The target is an HD domain-containing protein from Pseudomonadota.

Target sequence: MSLLAKLTDIYEGRATRAYGLTDVHQLAHALQSAELAAEAGESPALILAALLHDVGHMVHELGEDPARAGVDDRHEDLGADWLAQHFPRQVSEPVRLHVAAKRYLCATEPGYTELLSEDSIRSLALQGGPMSAEECTDFRTRPFVEEALRLRRYDDAAKDPNRQTRRFGEFMAAYGALFLRIAAPPLAV

Starting antibody Fv, numbered sequentially along each chain: VH: EVQLQQPGPVLVKPGASVRMSCKASGYISIFSYSNWVKQSHGKSLEWIGIILPHQPRAKYNQKFKGKATLTVDTSSSTAYMELNSLTSEDSAVYYCTRHPGGYGPYQQPRYWGQGTSVTVSS VL: DVVLTQTPLSLPVNIGDQASISCKSTKSLVNVSGITFFDWYLQKPGQSPQLLIYLVSKLASGVPDRFSGSGSGTDFTLKISRVEAEDLGVYYCFQQGVPQTFGSGTKLEIK

Predicted starting complex, target first:
Amino acid sequence: MSLLAKLTDIYEGRATRAYGLTDVHQLAHALQSAELAAEAGESPALILAALLHDVGHMVHELGEDPARAGVDDRHEDLGADWLAQHFPRQVSEPVRLHVAAKRYLCATEPGYTELLSEDSIRSLALQGGPMSAEECTDFRTRPFVEEALRLRRYDDAAKDPNRQTRRFGEFMAAYGALFLRIAAPPLAV
Amino acid sequence: EVQLQQPGPVLVKPGASVRMSCKASGYISIFSYSNWVKQSHGKSLEWIGIILPHQPRAKYNQKFKGKATLTVDTSSSTAYMELNSLTSEDSAVYYCTRHPGGYGPYQQPRYWGQGTSVTVSS
Amino acid sequence: DVVLTQTPLSLPVNIGDQASISCKSTKSLVNVSGITFFDWYLQKPGQSPQLLIYLVSKLASGVPDRFSGSGSGTDFTLKISRVEAEDLGVYYCFQQGVPQTFGSGTKLEIK
């Protein structure tokens, strides 16, 4: 089974589960994140990163439990590590940083925390809370920080029950196939 | 440079509604918050509310809940405020503002329109 | 809600004088990350407000260095080392929380 087919099965399989209103919400959230990024004119890499930014929750079917008793589930690290096996850093690293981007915006943008969803607020405390001044300075120096900050805003905005989007397979056909053909590492410089 | 264009003075009767626009020109981030601010003659500035263009959620100063409604048309880069059930106490200059939309502590109202004077008169 | 109290409300000066404006907040404006979200605006006659100073002490682009800001927690000060005619107008302190709030204003005018 191709990687594209495997991803499509995971995302669309979760959307078809009658019990999983959360799964339907997760697919809709992924599609809205990608559509917002596309509407903003983002690169194909960042559009794909937006589509797949929560993939770490879905690879959880590999037998890992939900966050252990008050422990951050680190889905951004799990998802980014998985993406890095198949896609270039332009896809994986914004995903890795998108939770840190939340912590940064909570520290640096007044009112941001009050606009977060209930789930995002609840997970913020587990993830370390708003960044300290020292953490903010360090974060700004990280590669792909600007992409991660833009991704985070698409993530935050992708909670509109009335938003229409393309289907998952359409996004993967448009963006996924391009990166799989170039996913082989370039020659070392 | 970002510029915010607001309509000129408006004269309205008590009990009516008014909807005013704020059109942005130049580059503005889709993450630039839109605010509205009231200035009554001889009085200080009062924040009315804030809306993020790509999220159809607004937050209001409690004083203006039910009085003001904020919306944004992202395709035209235009923010709107509607004031309803106007009284003489709503006579004021109304400013629209936008944040710069950057990634840091520099997120206060940076760009201001020239203001729309609203006069409520019988 | 955070209330910002400015003193004085009117400040008559001669050109070339020093000027000092105080703003006091009912709550500390330092967030959990150690950042103080406090700004100053100037509204010149017939104009909309313009940003002068952000984050307590940082000058906005194009603002002359005769302006300075200082303060901590709840007490803040704007100073003008040498007033010029273009500095006349109403000065507002501002805090960026939700709800956002402005001070009552200090009118800087020629004596």
């Amino acid at each position: 089974m191709s990687l594209l087919a495997k991803l499509t099965d995971i995302y669309e399989g979760r959307a078809t589960r009658a019990y999983g209103l959360t799964d339907v919400h997760q697919l809709a959230h992924a599609l809205q994140s990608a559509e917002l990024a596309a509407e903003a004119g983002e690169s194909p890499a960042l559009i794909l990163a937006a589509l797949l930014h929560d993939v770490g929750h879905m690879v959880h079917e590999l037998g890992e439990d939900p966050a252990r008793a008050g422990v951050d589930d680190r889905h951004e690290d799990l998802g980014a590590d998985w993406l890095a096996q198949h896609f270039p850093r332009q896809v994986s690293e914004p995903v890795r940083l998108h939770v840190a981007a939340k912590r940064y915006l909570c520290a640096t943008e007044p009112g941001y925390t009050e606009l977060l969803s209930e789930d995002s607020i609840r997970s913020l405390a587990l993830q370390g809370g708003p960044m300290s001044a020292e953490e903010c300075t360090d974060f700004r120096t990280r590669p792909f920080v600007e992409e991660a900050l833009r991704l985070r805003r698409y993530d935050d905005a992708a909670k509109d029950p009335n938003r229409q989007t393309r289907r998952f397979g359409e996004f993967m056909a448009a963006y996924g196939a391009l990166f799989l053909r170039i996913a082989a590492p370039p020659l070392a410089v | 440079e970002v510029q915010l264009q607001q309509p000129g003075p408006v004269l309205v009767k008590p009990g009516a509604s008014v909807r005013m626009s704020c059109k942005a020109s130049g580059y503005i981030s889709i993450f630039s918050y839109s605010n509205w601010v009231k200035q009554s003659h001889g009085k200080s500035l009062e924040w009315i509310g804030i809306i993020l263009p790509h999220q159809p959620r607004a937050k209001y100063n409690q004083k203006f809940k039910g009085k003001a409604t904020l919306t944004v048309d992202t395709s035209s880069s235009t923010a709107y405020m509607e004031l309803n059930s106007l009284t003489s106490e709503d006579s004021a200059v109304y400013y629209c503002t936008r944040h710069p939309g950057g990634y840091g502590p520099y997120q206060q109202p940076r760009y201001w329109g020239q203001g729309t004077s609203v006069t409520v008169s019988s | 809600d955070v209330v910002l109290t400015q003193t004085p409300l009117s400040l008559p000066v001669n050109i070339g004088d020093q000027a000092s404006i105080s703003c006091k907040s009912t709550k500390s404006l330092v967030n959990v990350s150690g950042i103080t979200f406090f700004d100053w605006y100037l509204q010149k006659p017939g104009q909309s407000p313009q940003l002068l100073i952000y984050l307590v002490s940082k000058l906005a682009s194009g603002v002359p260095d005769r302006f300075s800001g200082s303060g901590s927690g709840t007490d803040f000060t704007l100073k003008i080392s040498r007033v010029e005619a273009e500095d006349l107008g109403v000065y507002y302190c501002f805090q960026q929380g939700v709800p956002q709030t402005f001070g009552s204003g200090t009118k800087l005018e020629i004596k």

All structures and outcomes here are computed predictions, and none has been tested at the bench.

The first mutant is heavy Y103D, replacing a CDR-H3 tyrosine that rests against target L149. It outperforms the starting design in silico and becomes the running best. The pose shifts, putting D103 against target R150, while heavy H54 gains a hydrogen bond to target R163. An acid beside an arginine is a plausible match, although the benefit could also come from the wider rearrangement.

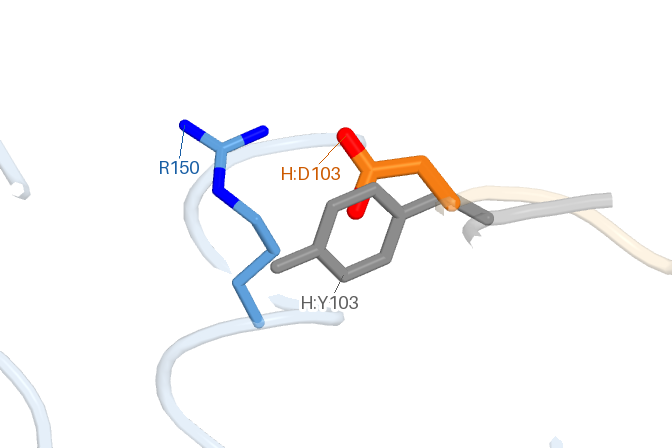
Heavy Y103D near target R150, with the old binder overlaid on the new pose, the old side chain gray, the new one orange and target residues blue. Throughout, dashed lines are the polar contacts of just the one model drawn; the text counts only contacts that most of the models share.

Heavy P105L changes a CDR-H3 proline that has no consistent contact with the target. This mutant is predicted to bind worse than the running best. The leucine reaches target T108, but the pose moves and light N31 loses its hydrogen bond to that residue's backbone. The proline may be more useful for shaping the loop than the leucine is for adding contact.

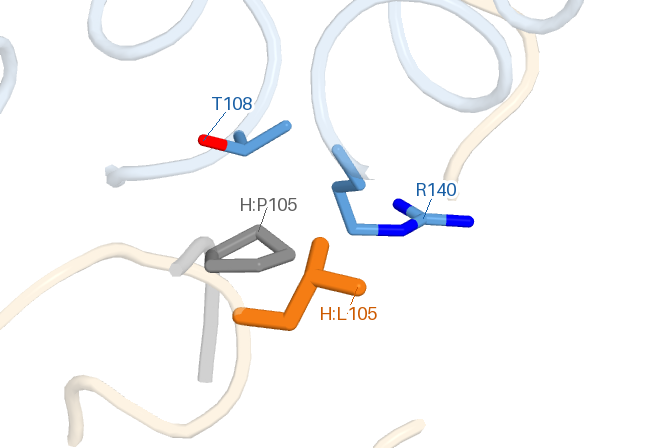
Heavy P105L with target T108 and R140, the old binder overlaid on the new pose.

In CDR-H1, heavy I30V takes a carbon off a side chain that leans on target Y154. The substitution is expected to reduce affinity sharply. Valine only grazes Y154, the binder shifts, and neighboring heavy F31 loses contact with target R150. In this pose, the longer side chain seems to help seat the loop.

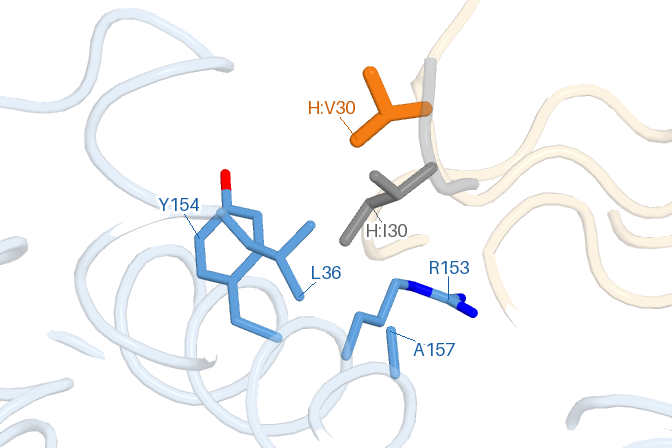
Heavy I30V among target L36, R153, Y154 and A157.

Next door, heavy F31K replaces the ring that lies against target R150, R153 and Y154. The mutant underperforms badly in silico. It cannot be placed reliably on the target, so there are no new contacts to interpret. A likely cause is that an aromatic face suits the arginines and tyrosine, whereas lysine brings positive charge to an already positive patch.

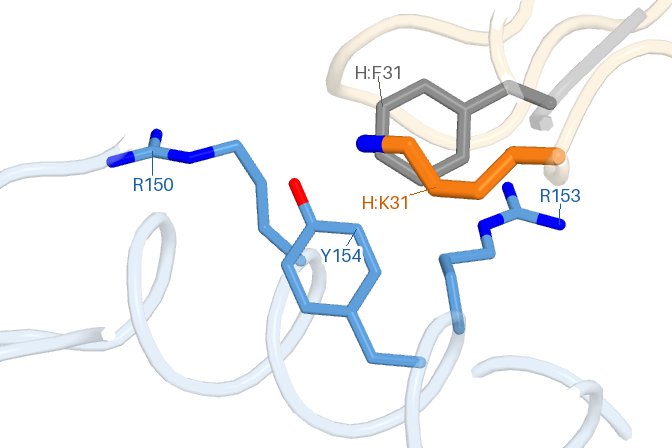
Heavy F31K beside target R150, R153 and Y154.

Heavy Y33V alters a CDR-H1 tyrosine that hydrogen bonds to target E109 and touches target L115. Predicted binding is much worse. Valine makes no lasting contact, and heavy F31 again loses target R150. The short side chain presumably can neither span the gap nor replace the hydroxyl.

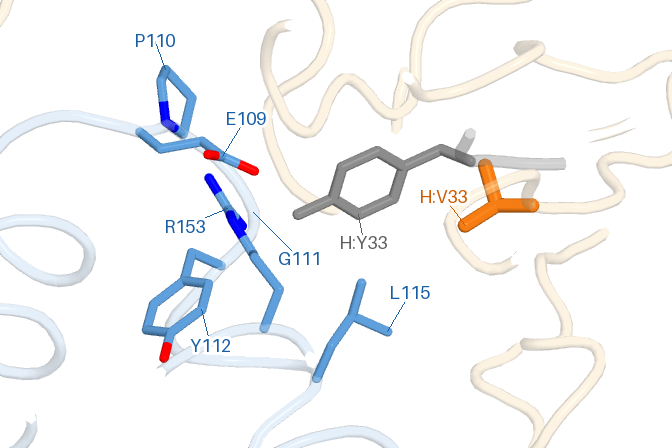
Heavy Y33V with target E109, Y112, L115 and nearby residues.

Heavy Y33Q puts an amide in place of the same tyrosine, the partner of target E109 and L115. This too is expected to reduce affinity greatly, and the modelled complex has no dependable orientation. Glutamine can donate a hydrogen bond, so polarity alone appears insufficient without the ring's reach and rigidity.

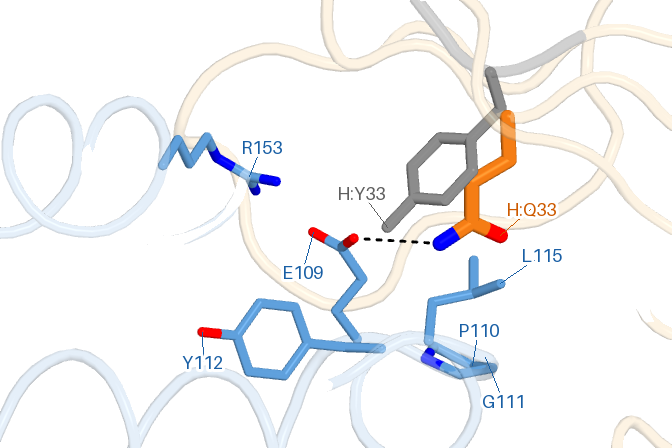
Heavy Y33Q in the region of target E109, Y112 and L115.

Over in CDR-L3, light V98T swaps a methyl for a hydroxyl on a residue that sits against target E114. The mutant is predicted to bind far worse, and its placement becomes uncertain. A preference for nonpolar surface here is possible, but the contacts do not explain so large an effect.

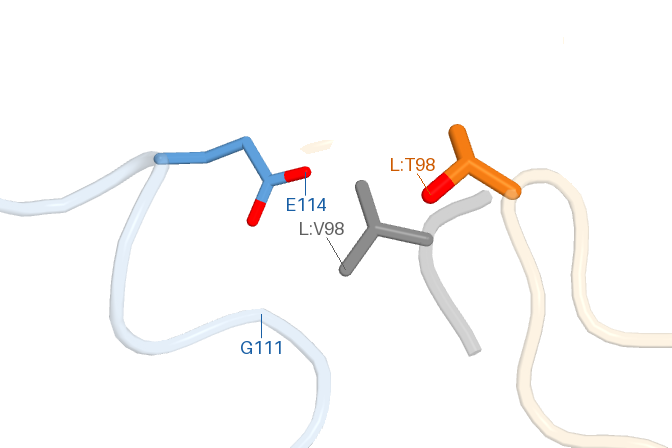
Light V98T next to target G111 and E114.

Light F37E exchanges a CDR-L1 ring, in contact with target P110, for an acid. It underperforms by a wide margin in silico, with no trustworthy binding mode. Aromatic rings fit well against proline, and glutamate probably gives up that fit while bringing negative charge near target E109.

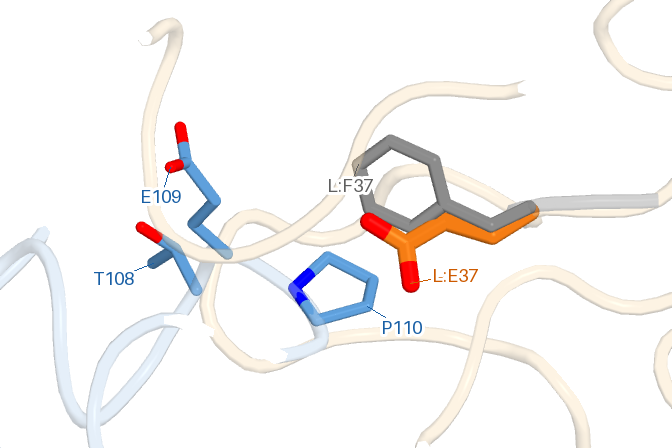
Light F37E with target T108, E109 and P110, the mutant overlaid on the earlier design's pose.

Light V32I enlarges a CDR-L1 residue that touches target A107 and A133. Affinity is expected to fall. Isoleucine keeps both contacts and adds target S132, but the hydrogen bond from heavy Y33 to target E109 disappears. That distant loss may outweigh the local gain.

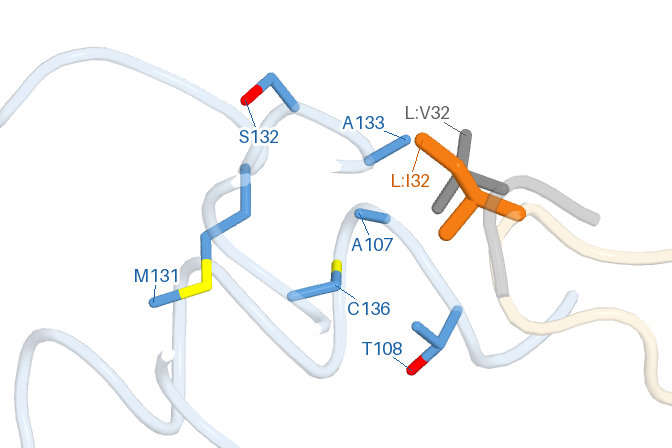
Light V32I near target A107, S132 and A133.

The next mutant combines heavy H54L, heavy H99Q and light Q96S. Beforehand, heavy H54 in CDR-H2 touches target L36 and hydrogen bonds to R163, heavy H99 in CDR-H3 has no regular partner, and light Q96 in CDR-L3 meets target P110. The combination is predicted to bind better, and all three substitutions enter the running best.

In the shifted pose, heavy L54 nestles against target R153, Y154 and A157, heavy Q99 hydrogen bonds to the backbone of target P110, and light S96 keeps its proline contact. Heavy R57 gains a hydrogen bond to the target L115 backbone, while heavy I30 leaves target Y154. Nonpolar contact along the helix and added backbone bonds could both help, but no single substitution can be credited.

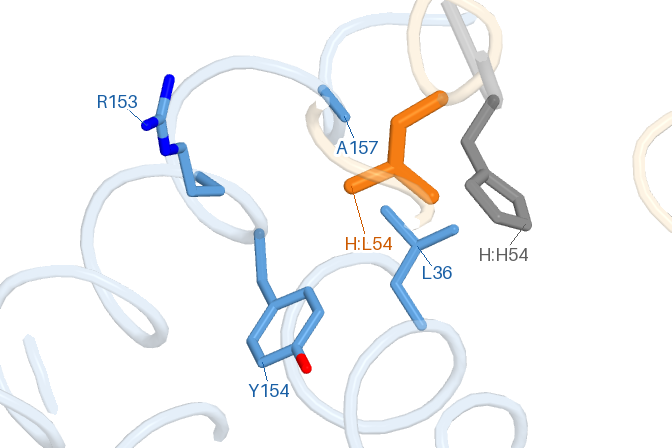
Heavy H54L with target L36, R153, Y154 and A157, the old binder overlaid on the new pose.

Light F37Y adds a hydroxyl to the ring that now covers target T108 and P110. The mutant performs about the same in silico, so phenylalanine stays. Tyrosine keeps both contacts and hydrogen bonds to the T108 backbone, and heavy D103 picks up target Y104 and R140. The ring seems to be what matters, with the new bond perhaps only repaying the cost of taking a hydroxyl out of water.

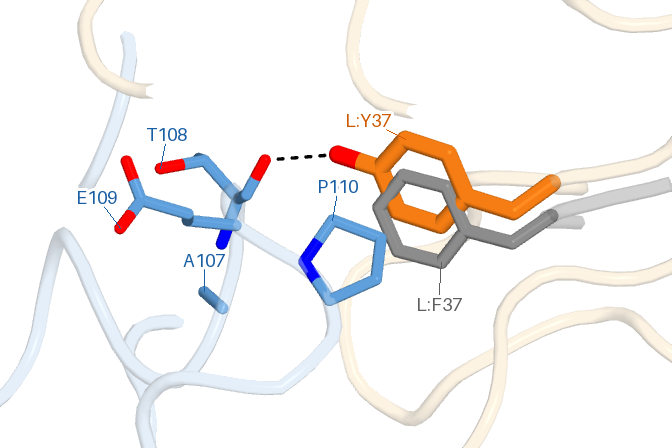
Light F37Y alongside target A107, T108, E109 and P110.

Light S33L replaces a CDR-L1 serine that hydrogen bonds to the backbone of target M131 and touches S132. Predicted affinity is essentially unchanged, and the substitution is not kept. Leucine contacts target T108 and C136 instead, while light I35 loses T108 and light N31 loses its bond to the target A107 backbone. The gains and losses appear to cancel.

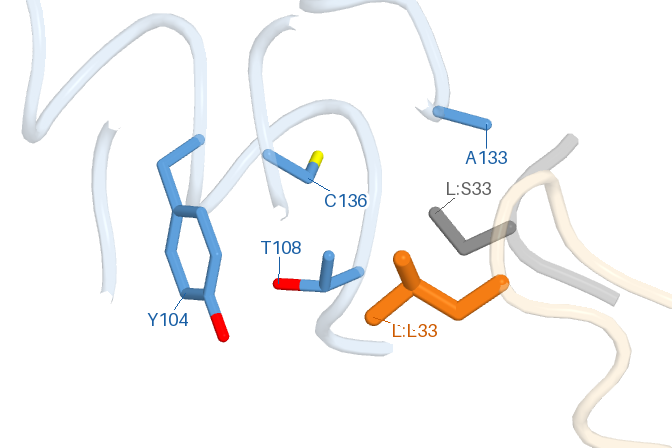
Light S33L with target Y104, T108, A133 and C136, the old binder overlaid on the new pose.

Light V98W puts a much larger side chain where valine meets target E114. It is predicted to bind about as well as the running best, which keeps valine. Tryptophan still touches only E114, suggesting there is room here but little to gain. Nonpolar character may matter more than size, though threonine was tried in a different background.

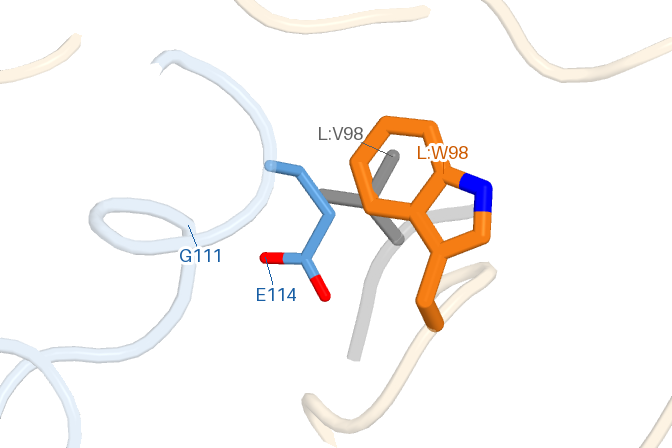
Light V98W beside target G111 and E114.

Light F37E comes up again, this time in a design where the ring contacts both target T108 and P110. The mutant underperforms in silico. Glutamate merely brushes those residues, and light I35 also slips off T108. Losing in two backgrounds, while tyrosine is tolerated, points to a need for an aromatic ring.

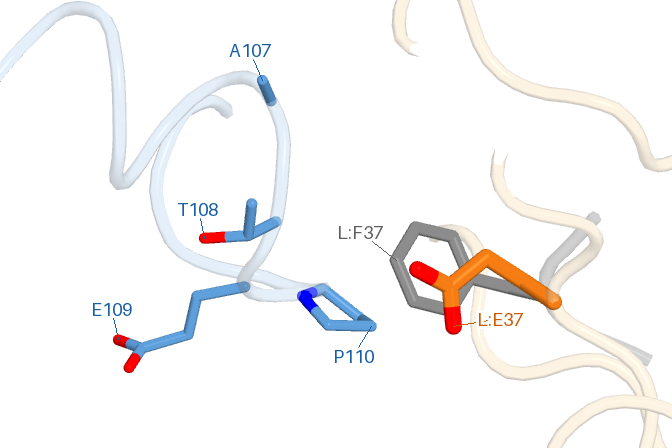
Light F37E in the updated design, with target A107, T108, E109 and P110.

Heavy Q55Y changes a CDR-H2 glutamine lying against target D156 and A157. No real change in affinity is expected, and glutamine is retained. Tyrosine holds A157 but loses D156, while heavy D103 gains target Y104 and R140. The extra bulk apparently finds nothing useful to fill.

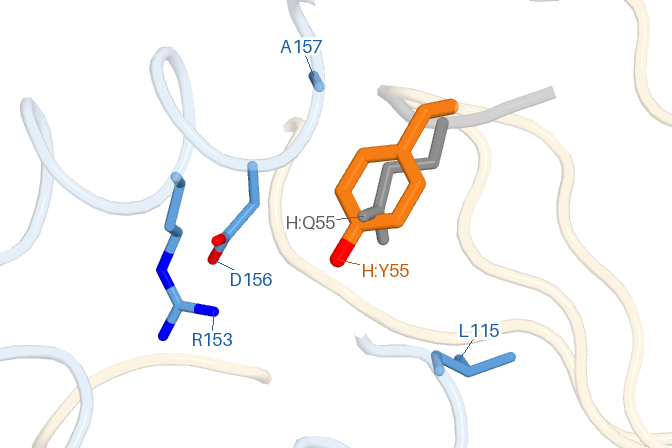
Heavy Q55Y near target L115, R153, D156 and A157.

Heavy F31V, Y33F and L52I arrive together. In the running best, F31 contacts target R150, R153 and Y154, Y33 hydrogen bonds to target E109 and touches L115, and L52 in CDR-H2 just skims target L115. This mutant is predicted to bind much worse. Heavy V31 retains only R153. Heavy F33 lies against target E109, Y112 and L115 but cannot form the hydrogen bond, and heavy I52 makes fuller contact with L115. The lost ring at 31 and hydroxyl at 33 are likely culprits, consistent with the single mutants, though their effects cannot be separated.

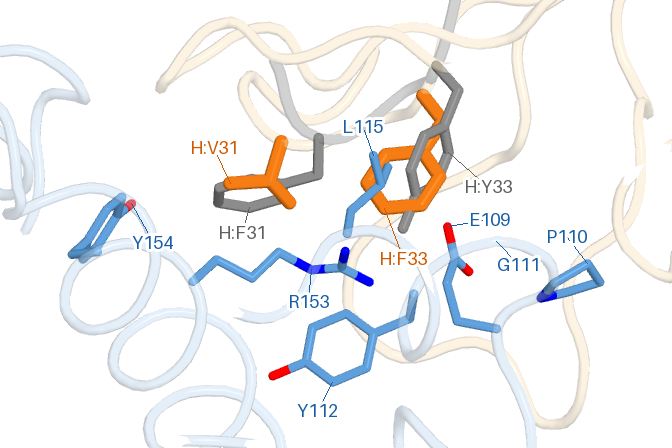
Heavy Y33F and F31V with target E109, Y112, L115, R153, Y154 and nearby residues.

Light S33A removes the hydroxyl from the serine that bonds to the target M131 backbone and touches S132. The substitution is expected to enhance affinity and is carried forward. Alanine makes only faint contact with target A107, M131, S132, A133 and C136, so the contacts offer no clear explanation. Given the neutral leucine result, the serine's hydrogen bond looks dispensable, and a small nonpolar group may fit without disturbing its neighbors.

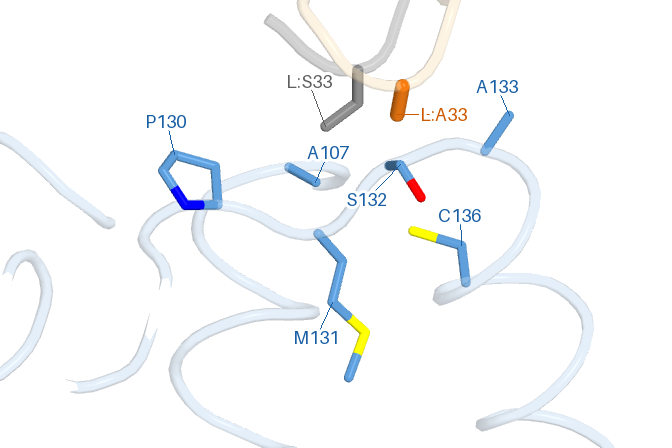
Light S33A surrounded by target A107, P130, M131, S132, A133 and C136.

That mutant is the best overall, carrying heavy Y103D, H54L and H99Q with light Q96S and S33A. It is predicted to bind far better than the starting design, and its interface is modelled with confidence.

Final sequence: VH: EVQLQQPGPVLVKPGASVRMSCKASGYISIFSYSNWVKQSHGKSLEWIGIILPLQPRAKYNQKFKGKATLTVDTSSSTAYMELNSLTSEDSAVYYCTRQPGGDGPYQQPRYWGQGTSVTVSS VL: DVVLTQTPLSLPVNIGDQASISCKSTKSLVNVAGITFFDWYLQKPGQSPQLLIYLVSKLASGVPDRFSGSGSGTDFTLKISRVEAEDLGVYYCFQSGVPQTFGSGTKLEIK

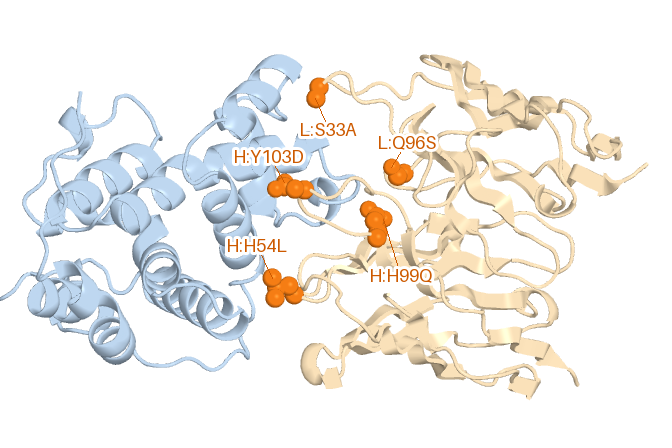
The final complex, with the target pale blue, the binder pale orange and side chains that differ from the start as orange spheres.

The predictions favor a binder that holds two areas of this target. On the helical surface from target R150 to A157, they favor an aromatic ring at heavy 31, accompanied in the best design by heavy L54 and Q55. Aspartate is preferred to tyrosine at heavy 103, although it ends up near the like charge of target E146 and should not be read as a fixed salt bridge.

Along target A107 to L115, the predictions favor tyrosine at heavy 33 for its bond to E109, phenylalanine or tyrosine at light 37 over T108 and P110, and a nonpolar residue at light 98 by E114. Light N31, heavy Q99 and heavy R57 add hydrogen bonds to the target backbone. Near target P130 to A133, small side chains fare best, with valine at light 32 and alanine at light 33.

The substitutions to avoid, by these predictions, put charge in place of the rings at heavy 31 or light 37, or remove the tyrosine at heavy 33. Shortening heavy I30 and replacing heavy P105 are also disfavored, at least in the earlier pose. Extra bulk or an extra hydrogen bond brings no predicted gain by itself, so check what each new contact costs elsewhere in the interface.